Side-chain replacements in a minibinder against high-potential iron-sulfur protein

The target was a high-potential iron-sulfur protein from Pseudomonadota.

Target sequence: MDSTPPPSTDSAVQDSSPAPSAESAAPAAPAKVSQASVQYQIQPKGEQKCGNCVNFIAESNTCKVVDGQISPEGWCTLWAQKA

Starting binder sequence: GSSDSAEQDVQELLRALKALTREIRDKKQAGAPEAAEELARKIAAAAEARFEQIVRDNPEVKERYLEKFELEIEAITVIAAADAEELFEEVQRM

Predicted complex (target, then binder):
Amino acid sequence: MDSTPPPSTDSAVQDSSPAPSAESAAPAAPAKVSQASVQYQIQPKGEQKCGNCVNFIAESNTCKVVDGQISPEGWCTLWAQKA
Amino acid sequence: GSSDSAEQDVQELLRALKALTREIRDKKQAGAPEAAEELARKIAAAAEARFEQIVRDNPEVKERYLEKFELEIEAITVIAAADAEELFEEVQRM
Repeated sequence: MDSTPPPSTDSAVQDSSPAPSAESAAPAAPAKVSQASVQYQIQPKGEQKCGNCVNFIAESNTCKVVDGQISPEGWCTLWAQKA
Repeated sequence: GSSDSAEQDVQELLRALKALTREIRDKKQAGAPEAAEELARKIAAAAEARFEQIVRDNPEVKERYLEKFELEIEAITVIAAADAEELFEEVQRM
């Protein structure tokens, strides 16, 4: 009375070895924060303005961390004087 | 005087950090955890530079708010980290 339990299957698949998900890991980083979260305003705060801020990118009027168009005369709570 | 203005500036920064921590959490939940972590590092660096400049001439404001500021920086950094849910579960059990 010989019952042969078939050791079935296909556990020997190698499709997970070839390093699958890491290569598509980062879509372009769209992630910037809203202007409301940093209390962005269109006017400067005294002498503090985006135009002299370390985070400001003058070539595109954008910020390293805040989303959207940024006026060089504007200001936000993350303002820090460019060194 | 200027210590009243510095205190207001720190409070504005702390409110912004709380809102930004929520945005980082939302971006991570939307499926962009590496982008959220990088953005959190940029925010923390910007906030530290801002805080330092606010308190440079206001040591009493620095003493009053340094601990709160450090906690907010830690919060946004932890929420962005890959293992943030483990850390939040531990905190919630306290």

All structures and outcomes below were computed, and none was confirmed by experiment.

Design 1. E34P, A47D, A49T and Q53S were made together in helix 2 of the starting binder, the first baseline. Q53 had packed against target A80 and Q81 and hydrogen-bonded to the Q81 backbone. A47 and A49 had only grazed target L78 and A80, respectively, and E34 had no lasting contact. The result was a predicted loss. S53 no longer engaged the target, while contacts at the other positions were unchanged. Serine was probably too short to replace glutamine, although a proline or aspartate within the helix could also have contributed.

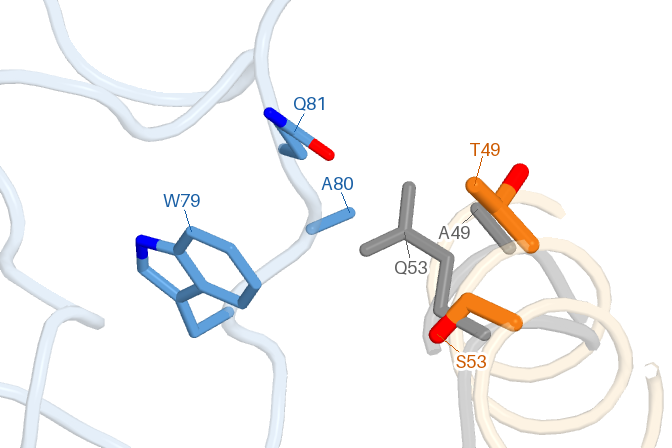
Q53S and A49T near target W79, A80 and Q81, with old side chains in gray, new ones in orange and target residues in blue. Only one of the repeated predictions is pictured each time, with dashes for its possible hydrogen bonds; the discussion ignores those that don't recur across predictions.

Design 2. The replacements were E23H in helix 1 and L39Y, A49M and R50F in helix 2. E23 had packed on target V33 and S34 and hydrogen-bonded to S34 and S37, while L39 lay against target A31, K32, V33 and V65. R50, though near the like charge of target K45, had hydrogen-bonded to Q48 and the T77 backbone and rested on L78. A49 had grazed target A80. A large predicted loss followed, and the binder could not be placed reliably. Removing polar contacts and enlarging a packed side chain were both plausible causes, but their effects could not be separated.

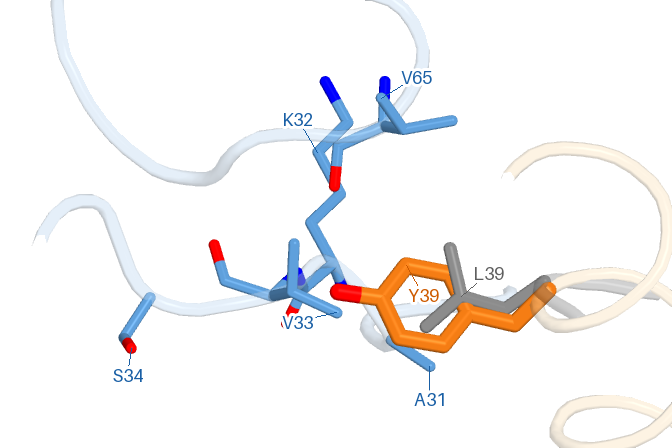
L39Y, overlaid on the baseline pose, beside target A31, K32, V33, S34 and V65.

Design 3. K42R replaced a helix 2 lysine that had packed against target V65. The prediction was essentially unchanged, and the starting binder remained the baseline. R42 only brushed target K64 and V65, while binder K27 gained packing on target K32. Both lysine and arginine are long and positively charged, which may explain why either served.

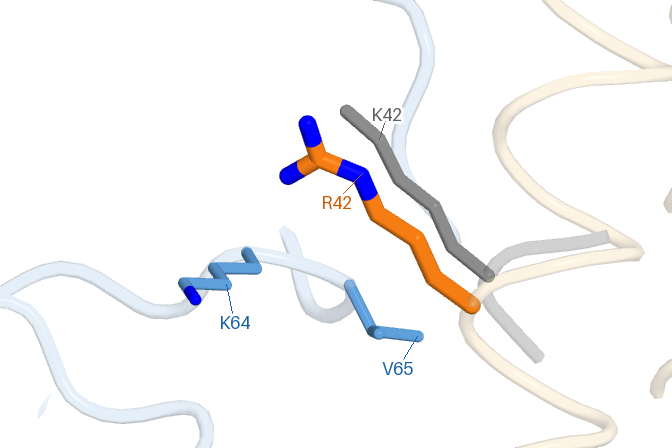
K42R beside target K64 and V65.

Design 4. R15K in helix 1 was paired with E34M in helix 2. R15 had lightly touched target Q39, and E34 had no persistent partner. The pair gave neither a predicted gain nor a loss and was not kept. K15 made the same light contact and M34 made no steady one, suggesting that both positions were peripheral.

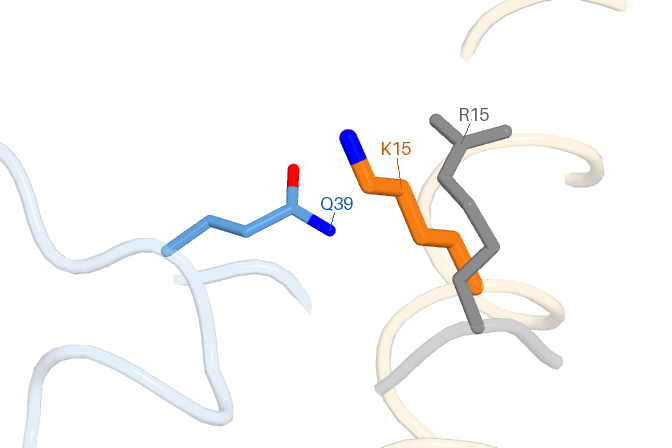
R15K beside target Q39.

Design 5. This design combined A16K in helix 1 with L39K, A46I and Q53A in helix 2. On the target, A16 had packed against T77, L39 against the patch around V33, and A46 against L78, while Q53 had engaged A80 and Q81. The predicted loss was large, and no dependable binding arrangement emerged. Longer side chains may not have fitted where the alanines sat, and K39 would have brought a charge to a largely nonpolar patch. Shortening Q53 offered a further explanation, so no single replacement could be blamed.

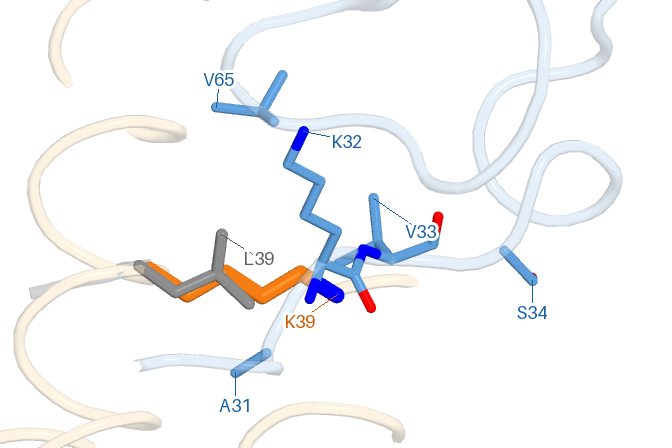
L39K, overlaid on the baseline pose, beside target A31, K32, V33, S34 and V65.

Design 6. E23H was made alone, replacing the glutamate that had hydrogen-bonded to target S37 and to both the side chain and backbone of S34. It produced a predicted loss. H23 kept only the packing on target V33, and binder A19 lost its contact with target S37. A flexible carboxylate accepts hydrogen bonds readily from serine hydroxyls and backbone amides, and the histidine ring apparently could not reproduce that geometry. The loss was smaller than in design 2, implying that the other replacements there had added to it.

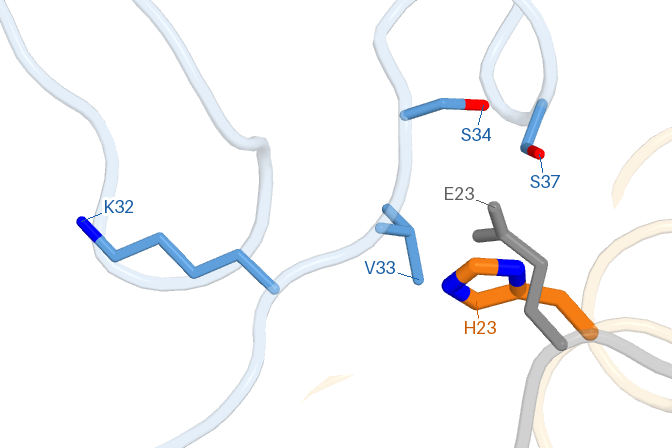
E23H near target K32, V33, S34 and S37.

Design 7. L20D put an acidic residue in place of a helix 1 leucine that had packed on target V33, S37 and V38. The prediction held level, and the baseline stood. D20 still touched V33 and formed a hydrogen bond to S37, while binder E23 lost its own bond to that serine. Binder I43 gained packing on target V33. These new contacts may have offset the lost leucine packing, at a site that offered both nonpolar and polar partners.

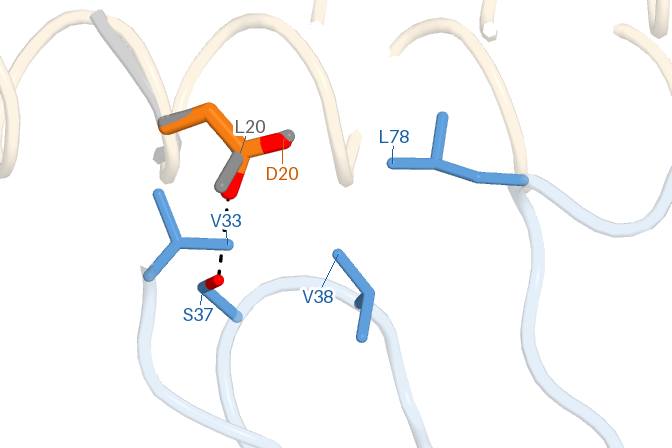
L20D among target V33, S37, V38 and L78.

Design 8. Q8R, A16S and L20I in helix 1 were combined with K42R in helix 2. Q8 had no steady contact, A16 had rested on target T77, L20 on target V33, S37 and V38, and K42 on target V65. A predicted gain made this the new baseline, with all four replacements carried forward. S16 hydrogen-bonded to target Q39, T77 and the S37 backbone, and I20 packed on V33 and V38. R8 stayed clear of the target, and R42 brushed K64 and V65. Binder I43 gained contact with target V33, while binder L39 lost V65. The serine was an attractive explanation, since it added a hydroxyl among polar partners with little extra bulk, but it was never tested alone.

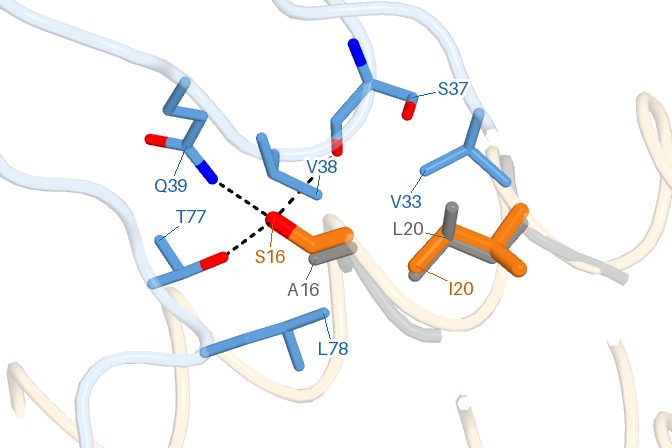
L20I and A16S near target V33, S37, V38, Q39, T77 and L78.

Design 9. The replacements were I20T and E23V in helix 1 and L39F and A47F in helix 2. On the target, I20 had packed against V33 and V38, E23 had touched V33 and hydrogen-bonded to S34, L39 had covered A31, K32 and V33, and A47 had grazed L78. The design showed a predicted loss, and the binder adopted a different pose. T20 now hydrogen-bonded to target N55, V23 packed on L78, F39 on V33, V38 and L78, and F47 on V65. Losing the glutamate's hydrogen bonds while adding aromatic bulk may have displaced the helices, and the new contacts apparently did not compensate.

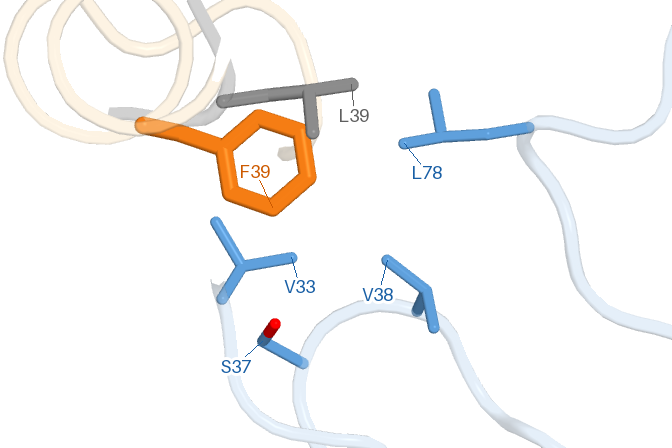
L39F near target V33, S37, V38 and L78, with the baseline binder overlaid on the variant's pose.

Design 10. I20Y in helix 1 was paired with A46H in helix 2. I20 had packed on target V33 and V38, and A46 had lightly touched target N55 and L78. The outcome was a large predicted loss, with no well-defined pose. Position 20 had accommodated leucine, isoleucine and aspartate, so the size of tyrosine was a likelier problem than its polarity. Crowding at position 46 was also possible, since design 5 had enlarged that alanine too.

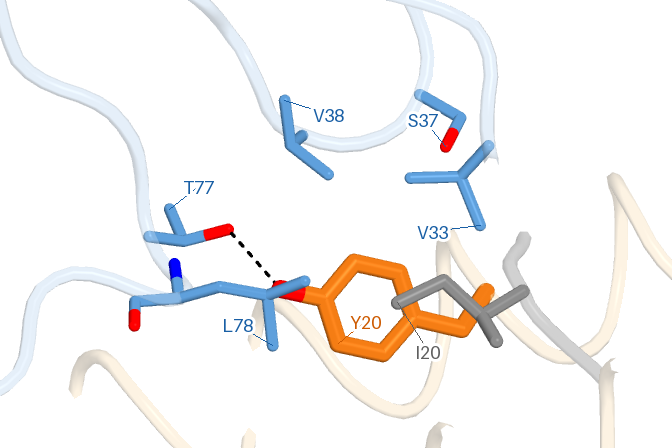
I20Y among target V33, S37, V38, T77 and L78.

Design 11. K27L in helix 1 accompanied E52D in helix 2. K27 had packed on target A31 and hydrogen-bonded to the K32 backbone, whereas E52 had no lasting contact. The pair brought a predicted gain, and both entered the baseline. L27 only grazed A31, and D52 remained out of contact. Binder R42 gained a hydrogen bond to the backbone of target K64, while binder E23 lost its packing on target V33. Removing a positive charge near target K32 may have helped, but the contacts gave no clear explanation.

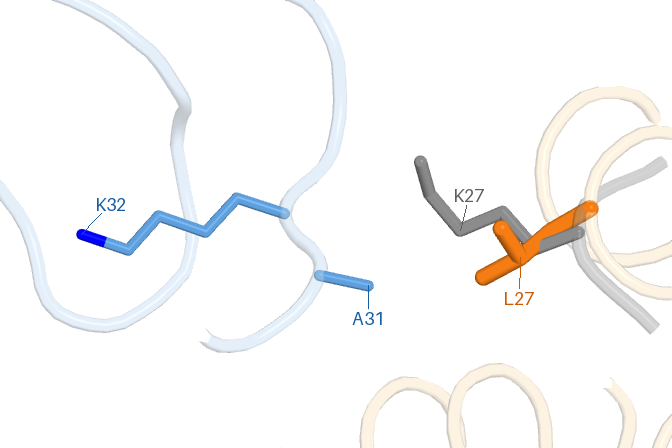
K27L beside target A31 and K32.

Design 12. E63R reversed the charge of a helix 3 residue with no steady target contact. No appreciable change was predicted, and the replacement was dropped. R63 also stayed away from the target, which probably accounted for the indifference to its charge.

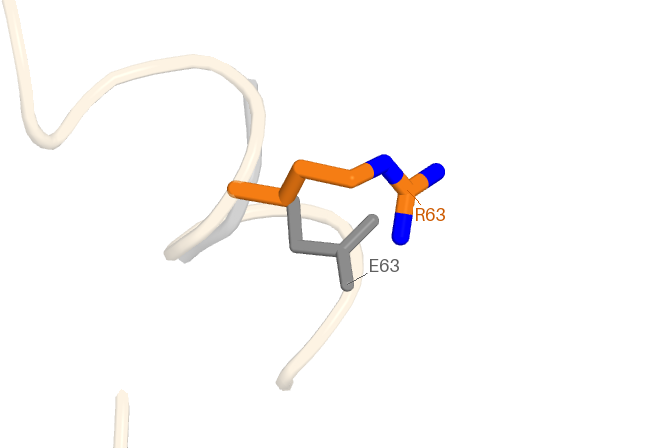
E63R, with no target residue near enough to be drawn.

Design 13. E72H replaced another helix 3 glutamate that had no steady target contact. It gave a large predicted gain and joined the baseline. H72 made no steady contact either, so the interface did not explain the result. An indirect effect on the binder's helix packing or overall charge was conceivable but unproven.

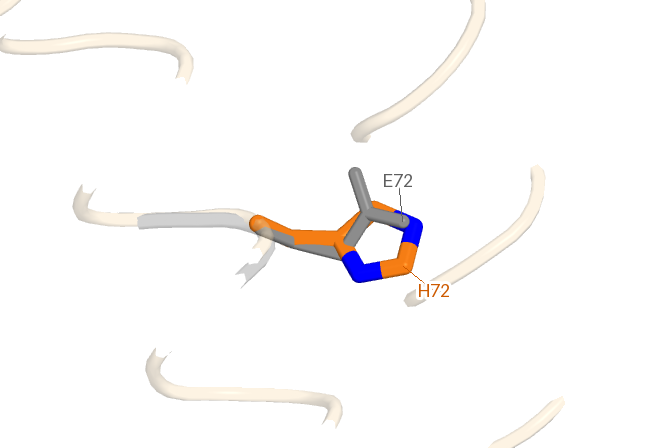
E72H, with no target residue near enough to be drawn.

Design 14. A49R in helix 2 was combined with E86A in helix 4. A49 had grazed target A80, and E86 lay outside the interface. The prediction was comparable to the baseline, and neither replacement was retained. R49 packed on A80, while A86 had no partner. The added contact, probably at the exposed rim of the site, seemed to contribute little.

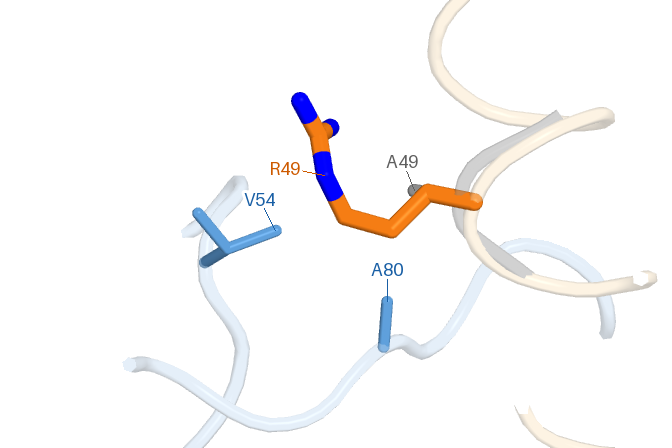
A49R near target V54 and A80.

Design 15. D57R reversed a charge in a binder loop, at a position with no persistent target contact. The predicted effect was negligible, so D57 stayed. R57 found no partner either, consistent with a position too remote for its charge to matter.

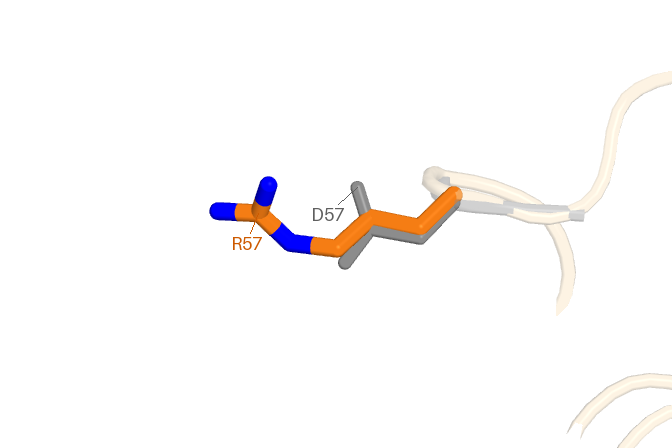
D57R, with no target residue near enough to be drawn.

Design 16. A32R in a binder loop was paired with E86A in helix 4. Neither original residue had steadily touched the target. There was no predicted gain or loss, and the baseline was kept. R32 skimmed target A29 and A31, and A86 remained out of contact. These alanines offered no charged partner for arginine, which may explain the lack of benefit.

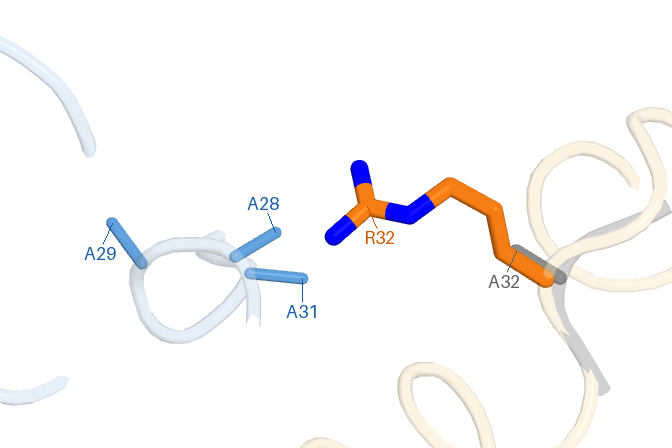
A32R near target A28, A29 and A31.

The best binder overall was design 13, which carried Q8R, A16S, L20I, K27L, K42R, E52D and E72H. It showed a large predicted gain over the start and a confidently modelled interface.

Final binder sequence: GSSDSAERDVQELLRSLKAITREIRDLKQAGAPEAAEELARRIAAAAEARFDQIVRDNPEVKERYLEKFELHIEAITVIAAADAEELFEEVQRM

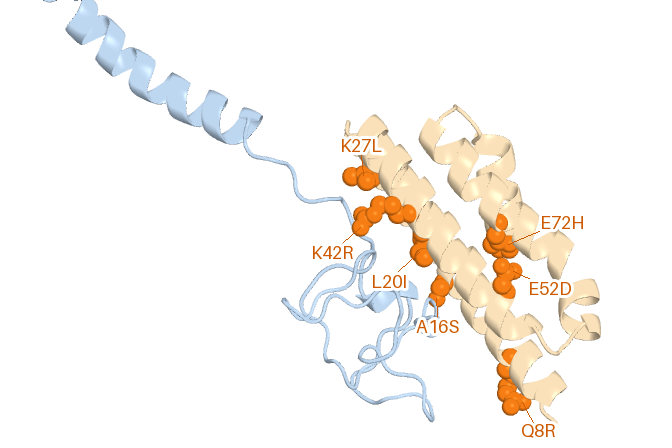
The whole final complex, with the target in pale blue, the binder in pale orange and side chains that differ from the start as orange spheres.

For this target, the predictions favored a nonpolar patch bordered by well-placed polar side chains on helices 1 and 2. Medium-sized aliphatic binder residues, I20, L39 and I43, covered target V33 and its neighbors, although aspartate was tolerated at position 20. On helix 1, the acidic D9 and E12 paired with target K45, the small S16 hydrogen-bonded to target S37, Q39 and T77, and A19 packed on S37. E23, bonded to target S34, had the most direct support from a single replacement. On helix 2, the long polar R42, R50 and Q53 reached the target backbone at A31 and K64, at T77, and at Q81, respectively, with R50 also packing on L78 and W79. Away from the interface, histidine was favored over glutamate at binder position 72 for reasons that remained unclear.

The predictions argued against replacing binder E23 with histidine. More tentatively, because these changes came only in combinations, they disfavored aromatic rings at binder positions 20 and 39, lysine at 16 or 39, larger residues at 46, phenylalanine at 50 and short side chains at 53. Adding arginine at the rim or on the remote surface brought no predicted benefit that could be traced to it.